The target is the acyl-coenzyme A thioesterase THEM4 from Nitrospirota, or possibly one domain of it. Its binding site is a beta strand with backbone groups available for pairing, together with neighboring strand and loop residues.

Target sequence: MEDDNYCFVCGEKNPHGLHLNFSFEEGKAFAELVTQKTHQGYKNIVHGGIISTLIDEAMVKTALLQGIPAITAEITVRFKNPLMVGERATVTATIEKMNKKIIETSAVVKKTDNTLIAEGHAKLLRQD

The starting design is a minibinder of 79 residues: SLVAVVVTARAPGLSPEALAAADRVPELSAKALAGDISDDEIEEMERLGFLNFQEFVDSQAYKRLDYEVTIYFLYRKDN

Predicted structure:
Amino acid sequence: MEDDNYCFVCGEKNPHGLHLNFSFEEGKAFAELVTQKTHQGYKNIVHGGIISTLIDEAMVKTALLQGIPAITAEITVRFKNPLMVGERATVTATIEKMNKKIIETSAVVKKTDNTLIAEGHAKLLRQD
Amino acid sequence: SLVAVVVTARAPGLSPEALAAADRVPELSAKALAGDISDDEIEEMERLGFLNFQEFVDSQAYKRLDYEVTIYFLYRKDN
Repeated sequence: MEDDNYCFVCGEKNPHGLHLNFSFEEGKAFAELVTQKTHQGYKNIVHGGIISTLIDEAMVKTALLQGIPAITAEITVRFKNPLMVGERATVTATIEKMNKKIIETSAVVKKTDNTLIAEGHAKLLRQD
Repeated sequence: SLVAVVVTARAPGLSPEALAAADRVPELSAKALAGDISDDEIEEMERLGFLNFQEFVDSQAYKRLDYEVTIYFLYRKDN
């Protein structure tokens, strides 16, 4: 698989993208964002698809940023509280366990006041 | 290559039948990941996902928070 910098979440060449920068330390991927009006679903509420895309990318980053190419085989997102357009949020992801074929990951999206917006879990298929 | 995509949901108020379907799909997904799934089982997985997700949509359960959605991507080698 090849990255051409057009990823919706982190691709710097995608003019419609979120342009997030993920940091990675001690097995955890992290990014922040302030969402825009163009990311809304219902009036002033960030679309659940945007939240889900953040969660998926963060979990894939836990593998990619340590040199393990992987694709998503299963993703579960649980929606707990709405994120309003313009609010600052963080996404954090970690590897829960890994073997030679599968990486199991988790992620959370939170506001600055620590309100849980959504949580995710995935099984990633290793491509190495 | 990708051969199927199946979606399920869990939410308060779904029928026992819809929740049972949601419980069965991950069992079939595990067989797929192990390389041990038949075409008939993939079709059953798709049927269960449809039964579950149709009720999730029809009941408008997505309008209340504290629900979850799972997407399953089934891959098979082309060569």

The binder's second strand, from Y67 to Y75, pairs with the target strand running from T72 to F79. The preceding binder loop meets target R78 through N81, and the binder's first helix touches the other end of the site. Nothing here is measured in a laboratory: the structures are predicted, and each effect is judged from the model's score for the interface. Each step mutates the best design so far, called the incumbent.

Step 1 changes S to G at position 29, L to Y at position 65 and I to T at position 71. Computed binding goes up sharply, and this design becomes the incumbent. In the binder loop, Y65 keeps the leucine's packing against target F79, K80 and N81 and also reaches P82. G29 gives up a hydrogen bond to target E74, while binder T71 preserves the backbone pairing with target I75. Nearby, binder Y62 gains packing and a hydrogen bond with target Y42, and binder D66 trades a backbone bond to target F79 for packing on K80. The broad ring at position 65 plausibly covers the target loop better, but the three mutations share the credit.

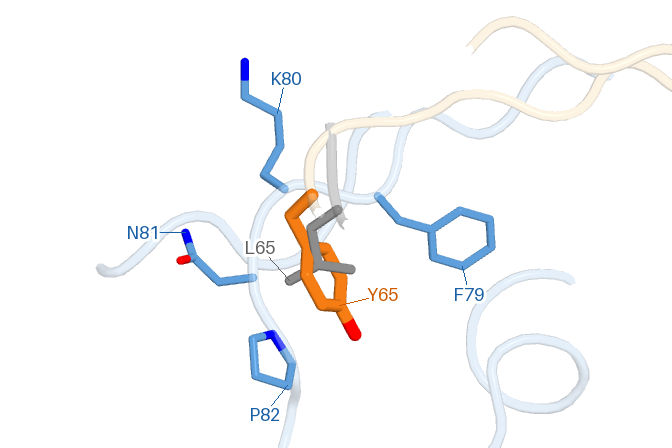
L to Y at position 65 beside target F79, K80, N81 and P82, with the old side chain gray, the new one orange and target residues blue. Here and below, any dashes link polar atoms that lie close in one sampled model; a bond that most other predictions lack is treated as absent in the text.

Step 2 changes Y to D at position 65, Y to F at position 67 and Y to I at position 72. The variant scores far below the incumbent. F67 and I72 keep their predecessors' contacts with target F79 and E74, respectively. D65, however, loses hold of the target loop, and binder Y62 leaves target Y42. A short, charged side chain is probably a poor substitute for the ring.

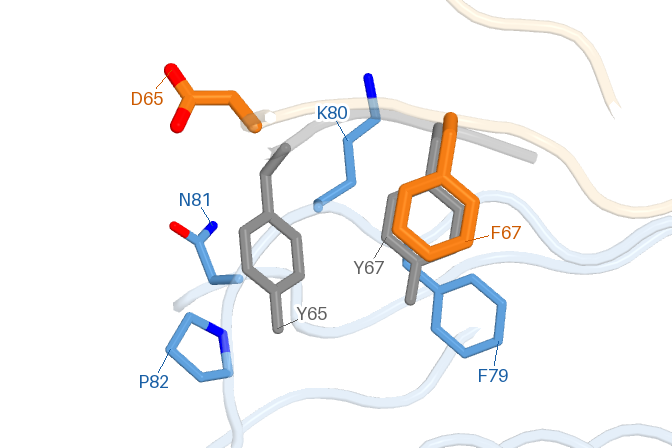
Y to F at position 67 and Y to D at position 65, with target F79 through P82.

Step 3 changes Y to T at position 62, K to M at position 63 and Y to F at position 65. The set is predicted to be neutral, so the incumbent stays. T62 still hydrogen bonds to target Y42, and M63 now supplies the packing there. F65 covers the same target residues as tyrosine, suggesting that the ring matters more than its hydroxyl.

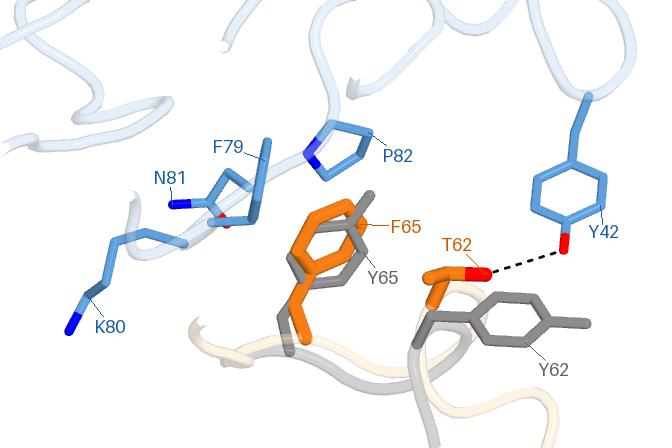
Y to F at position 65 and Y to T at position 62, with target Y42 and F79 through P82.

Step 4 changes L to Y at position 33, E to D at position 68 and F to I at position 73. Together they are predicted to be strongly deleterious. In the incumbent, the L33 backbone bonds to target K101, E68 lies against target T76 and R78, and F73 covers target T72 and A73. The variant cannot be placed reliably, so no particular contact can be blamed.

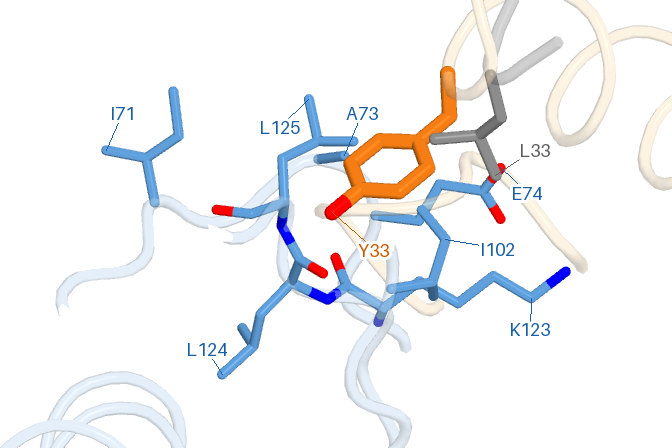
L to Y at position 33, overlaid on the incumbent's pose near target I102, K123 and L125.

Step 5 changes Y to D at position 62, Y to G at position 65 and Y to F at position 75. The result is inferior by the score. Neither D62 nor G65 holds a lasting contact with the target. F75 still rests on target I71 and L125 but lacks the hydroxyl that bonds to the backbone of target T72. Loss of the ring at position 65 is again a likely contributor.

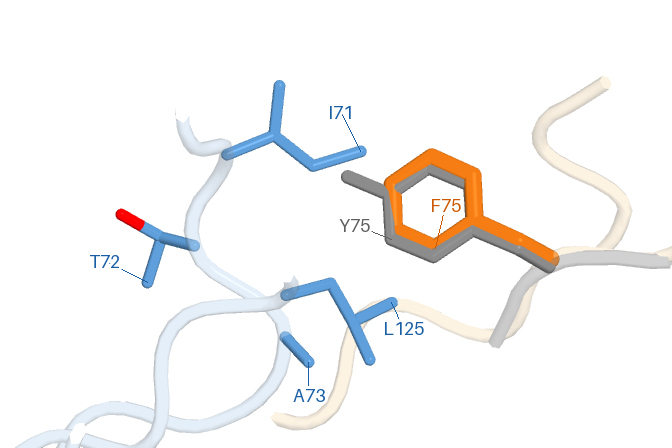
Y to F at position 75, with target I71, T72, A73 and L125.

Step 6 changes Y to R at position 62, E to I at position 68 and Y to F at position 72. Computed binding goes down steeply. The original residues touch target Y42, T76 and R78, and E74, respectively, but the variant has no dependable pose for comparison. Removing an acid beside target R78 may contribute, though this is conjecture.

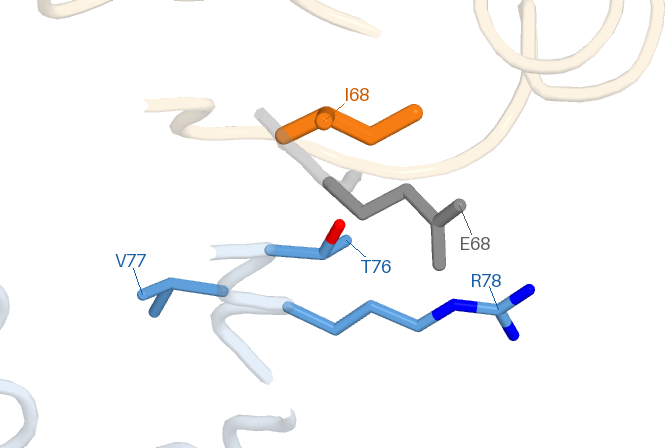
E to I at position 68, with target T76, V77 and R78.

Step 7 changes Y to R at position 65, D to L at position 66 and E to K at position 68. This design is predicted to bind much more weakly. R65 only grazes target F79 and K80. L66 packs against target K80 but cannot form the aspartate's salt bridges to it and R78, and K68 brings a positive charge close to that same arginine. This basic patch appears to prefer acidic partners.

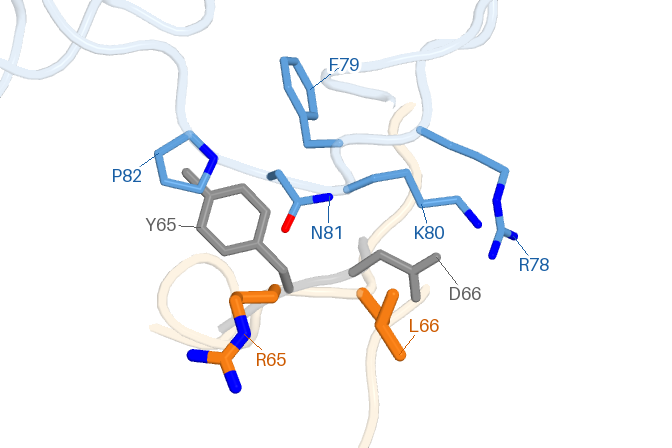
Y to R at position 65 and D to L at position 66, with target R78 through P82.

Step 8 changes D to E at position 66, Y to W at position 67 and F to I at position 73. The variant scores far below the incumbent. E66 bridges only to target K80, although binder E68 picks up target R78. W67 keeps the tyrosine's contacts, while binder Y62 loses its hydrogen bond to target Y42. I73 stays paired with target A73 but no longer covers T72. Since the strands still pair, side chain fit is the likelier cause.

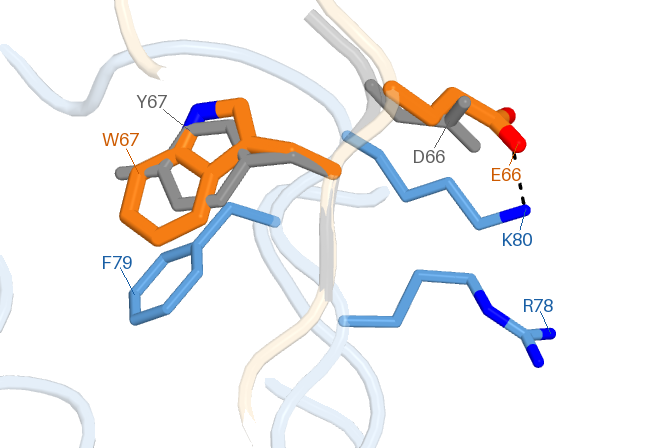
D to E at position 66 and Y to W at position 67, with target R78, F79 and K80.

Step 9 changes L to K at position 33, V to Y at position 69 and Y to S at position 72. The combination is predicted to be highly deleterious. In the incumbent, V69 pairs with target V77 and Y72 lies over target E74. Reshaping both side chains might disturb the middle of the strand, but no trustworthy pose emerges to show it.

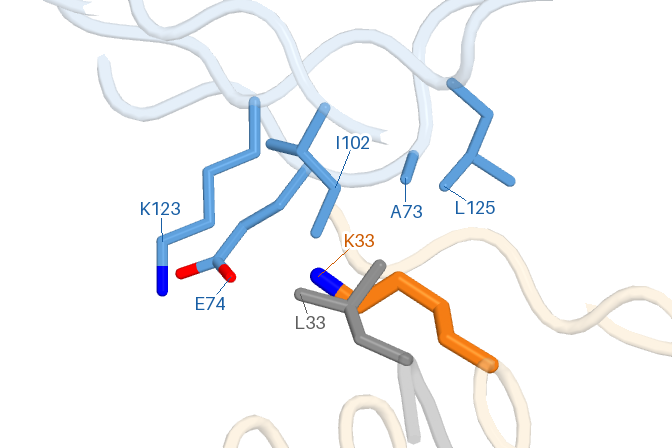
L to K at position 33, with target A73, E74, I102, K123 and L125.

Step 10 changes V to R at position 7, E to A at position 43 and Y to F at position 75. Computed binding is essentially unchanged, and the mutations are not kept. Positions 7 and 43 make no stable target contact before or after. F75 again loses the bond to target T72 while packing against I71 and L125. The hydroxyl thus seems dispensable, which points to the loop mutations as the cost in step 5.

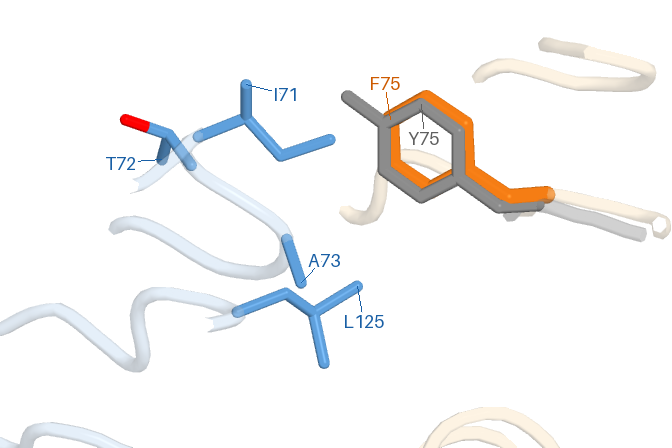
Y to F at position 75, beside target I71, T72 and L125.

Step 11 changes A to L at position 30, Y to E at position 67 and F to W at position 73. The design is greatly inferior by the score. Beforehand, A30 just brushes target E74, Y67 lies on target F79, and F73 sits against target T72 and A73. Crowding or lost aromatic packing could be responsible, but the variant's placement is too uncertain to tell.

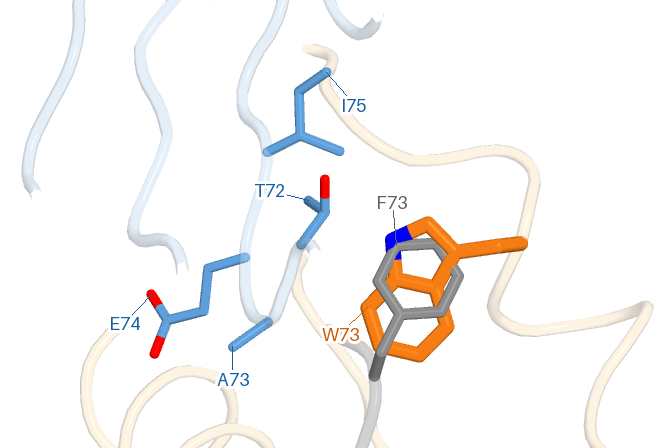
F to W at position 73, overlaid on the incumbent's pose beside target T72 through I75.

Step 12 changes A to L at position 34, F to Y at position 73 and Y to M at position 75. Computed binding drops a long way. A34 originally skims target K101, and the two rings cover target I71 through A73 and L125. All three mutations affect one end of the interface, but without a reliable pose the cause remains open.

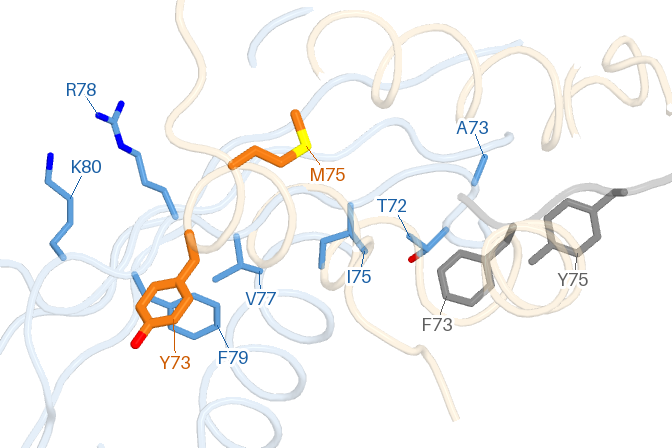
F to Y at position 73 and Y to M at position 75, overlaid on the incumbent's pose, with target residues including T72, A73 and I75.

Step 13 changes L to K at position 33, Y to E at position 65 and D to E at position 66. The variant is predicted to bind far more weakly. K33 loses the backbone bond to target K101, packs against A73 and K123, and forms a salt bridge with E74, at the price of like charge near K123. E66 retains the aspartate's salt bridges, but E65 scarcely reaches target F79 and K80. The new ion pair apparently cannot offset the repulsion and the lost ring.

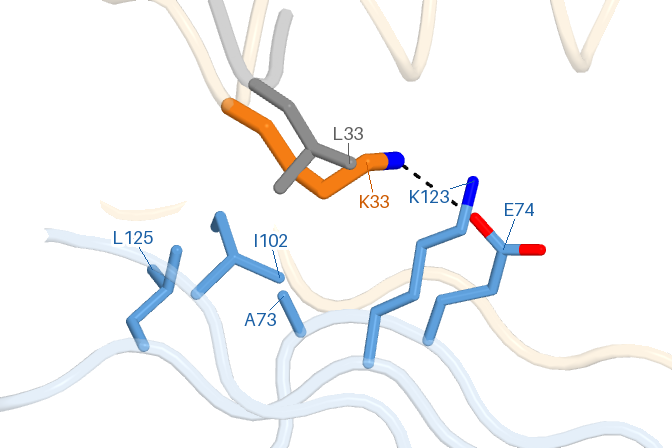
L to K at position 33, among target A73, E74 and K123.

Step 14 changes L to W at position 33, Y to I at position 67 and Y to R at position 72. It scores far below the incumbent. W33 exchanges the bond to target K101 for packing on A73, I102 and K123. I67 keeps its contacts with target F79, and R72 adds a salt bridge to target E74. Meanwhile, binder D66 loses its bridge to target R78 and binder Y62 leaves target Y42. These mixed changes do not readily explain so large a fall.

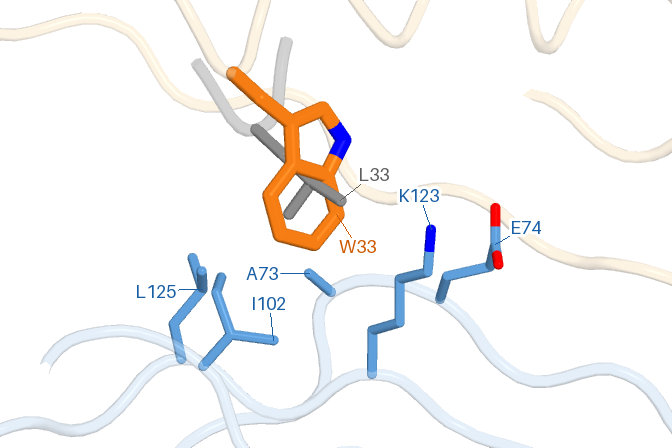
L to W at position 33, with target A73, I102 and K123.

Step 15 changes P to R at position 26, D to E at position 36 and Y to I at position 62. The set is predicted to be beneficial and gives a new incumbent. The contacts do not explain the gain: positions 26 and 36 have no lasting target contact, and I62 only grazes target Y42, giving up the tyrosine's hydrogen bond and packing. Replacing proline may steady the first helix, but no variant isolates that mutation.

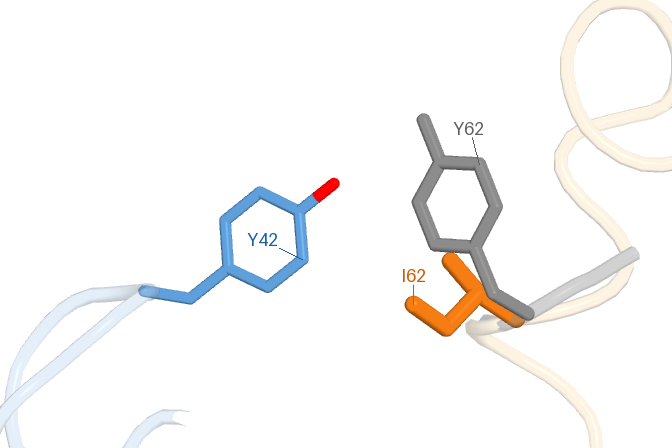
Y to I at position 62, beside target Y42.

Step 16 changes A to G at position 11, K to M at position 63 and F to K at position 73. The result is far inferior to the new incumbent by the score. Position 11 stays clear of the target, and M63 gains packing on target Y42. K73 keeps its backbone bond and packing with target A73 but loses T72, as isoleucine does in step 8. The missing phenyl ring is the likeliest cause.

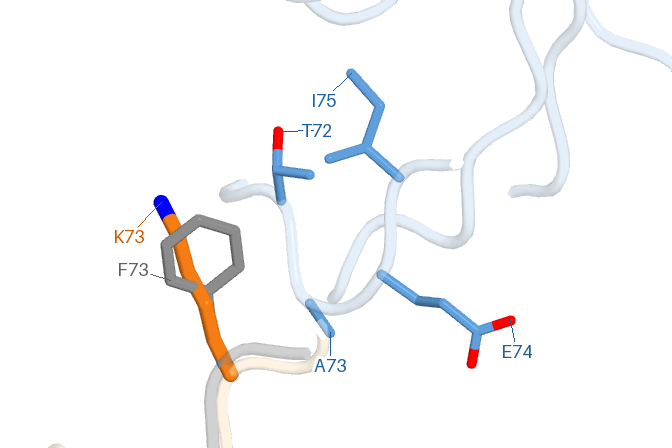
F to K at position 73, with target T72 through I75.

The best design is the incumbent from step 15, which carries the mutations of steps 1 and 15: R26, G29, E36, I62, Y65 and T71. Its interface is modelled with confidence, and it is predicted to bind much more tightly than the start.

Final sequence: SLVAVVVTARAPGLSPEALAAADRVRELGAKALAGEISDDEIEEMERLGFLNFQEFVDSQAIKRYDYEVTTYFLYRKDN

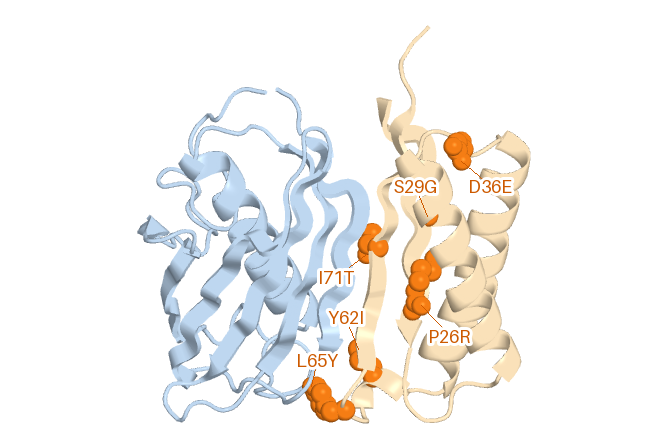
The final complex, with the target pale blue, the binder pale orange and side chains that differ from the start as orange spheres.

The predictions favor a binder strand whose positions 67, 69, 71 and 73 pair through the backbone with target F79, V77, I75 and A73. At one end, they favor an aromatic ring at position 65 against target F79 through P82, and acids at positions 66 and 68 near target R78 and K80. At the other, they favor phenylalanine at position 73, tyrosine or phenylalanine at position 75 against target I71 and L125, and leucine at position 33, which rests on target K123 in the final design. Close contact with target Y42 appears optional.

The choices to avoid are charged residues or glycine at position 65, positive charge beside target R78 or K123, and replacement of binder L33, Y67, Y72 or F73. Every variant making such a choice scores lower, although always in company with other mutations, so each preference remains an inference.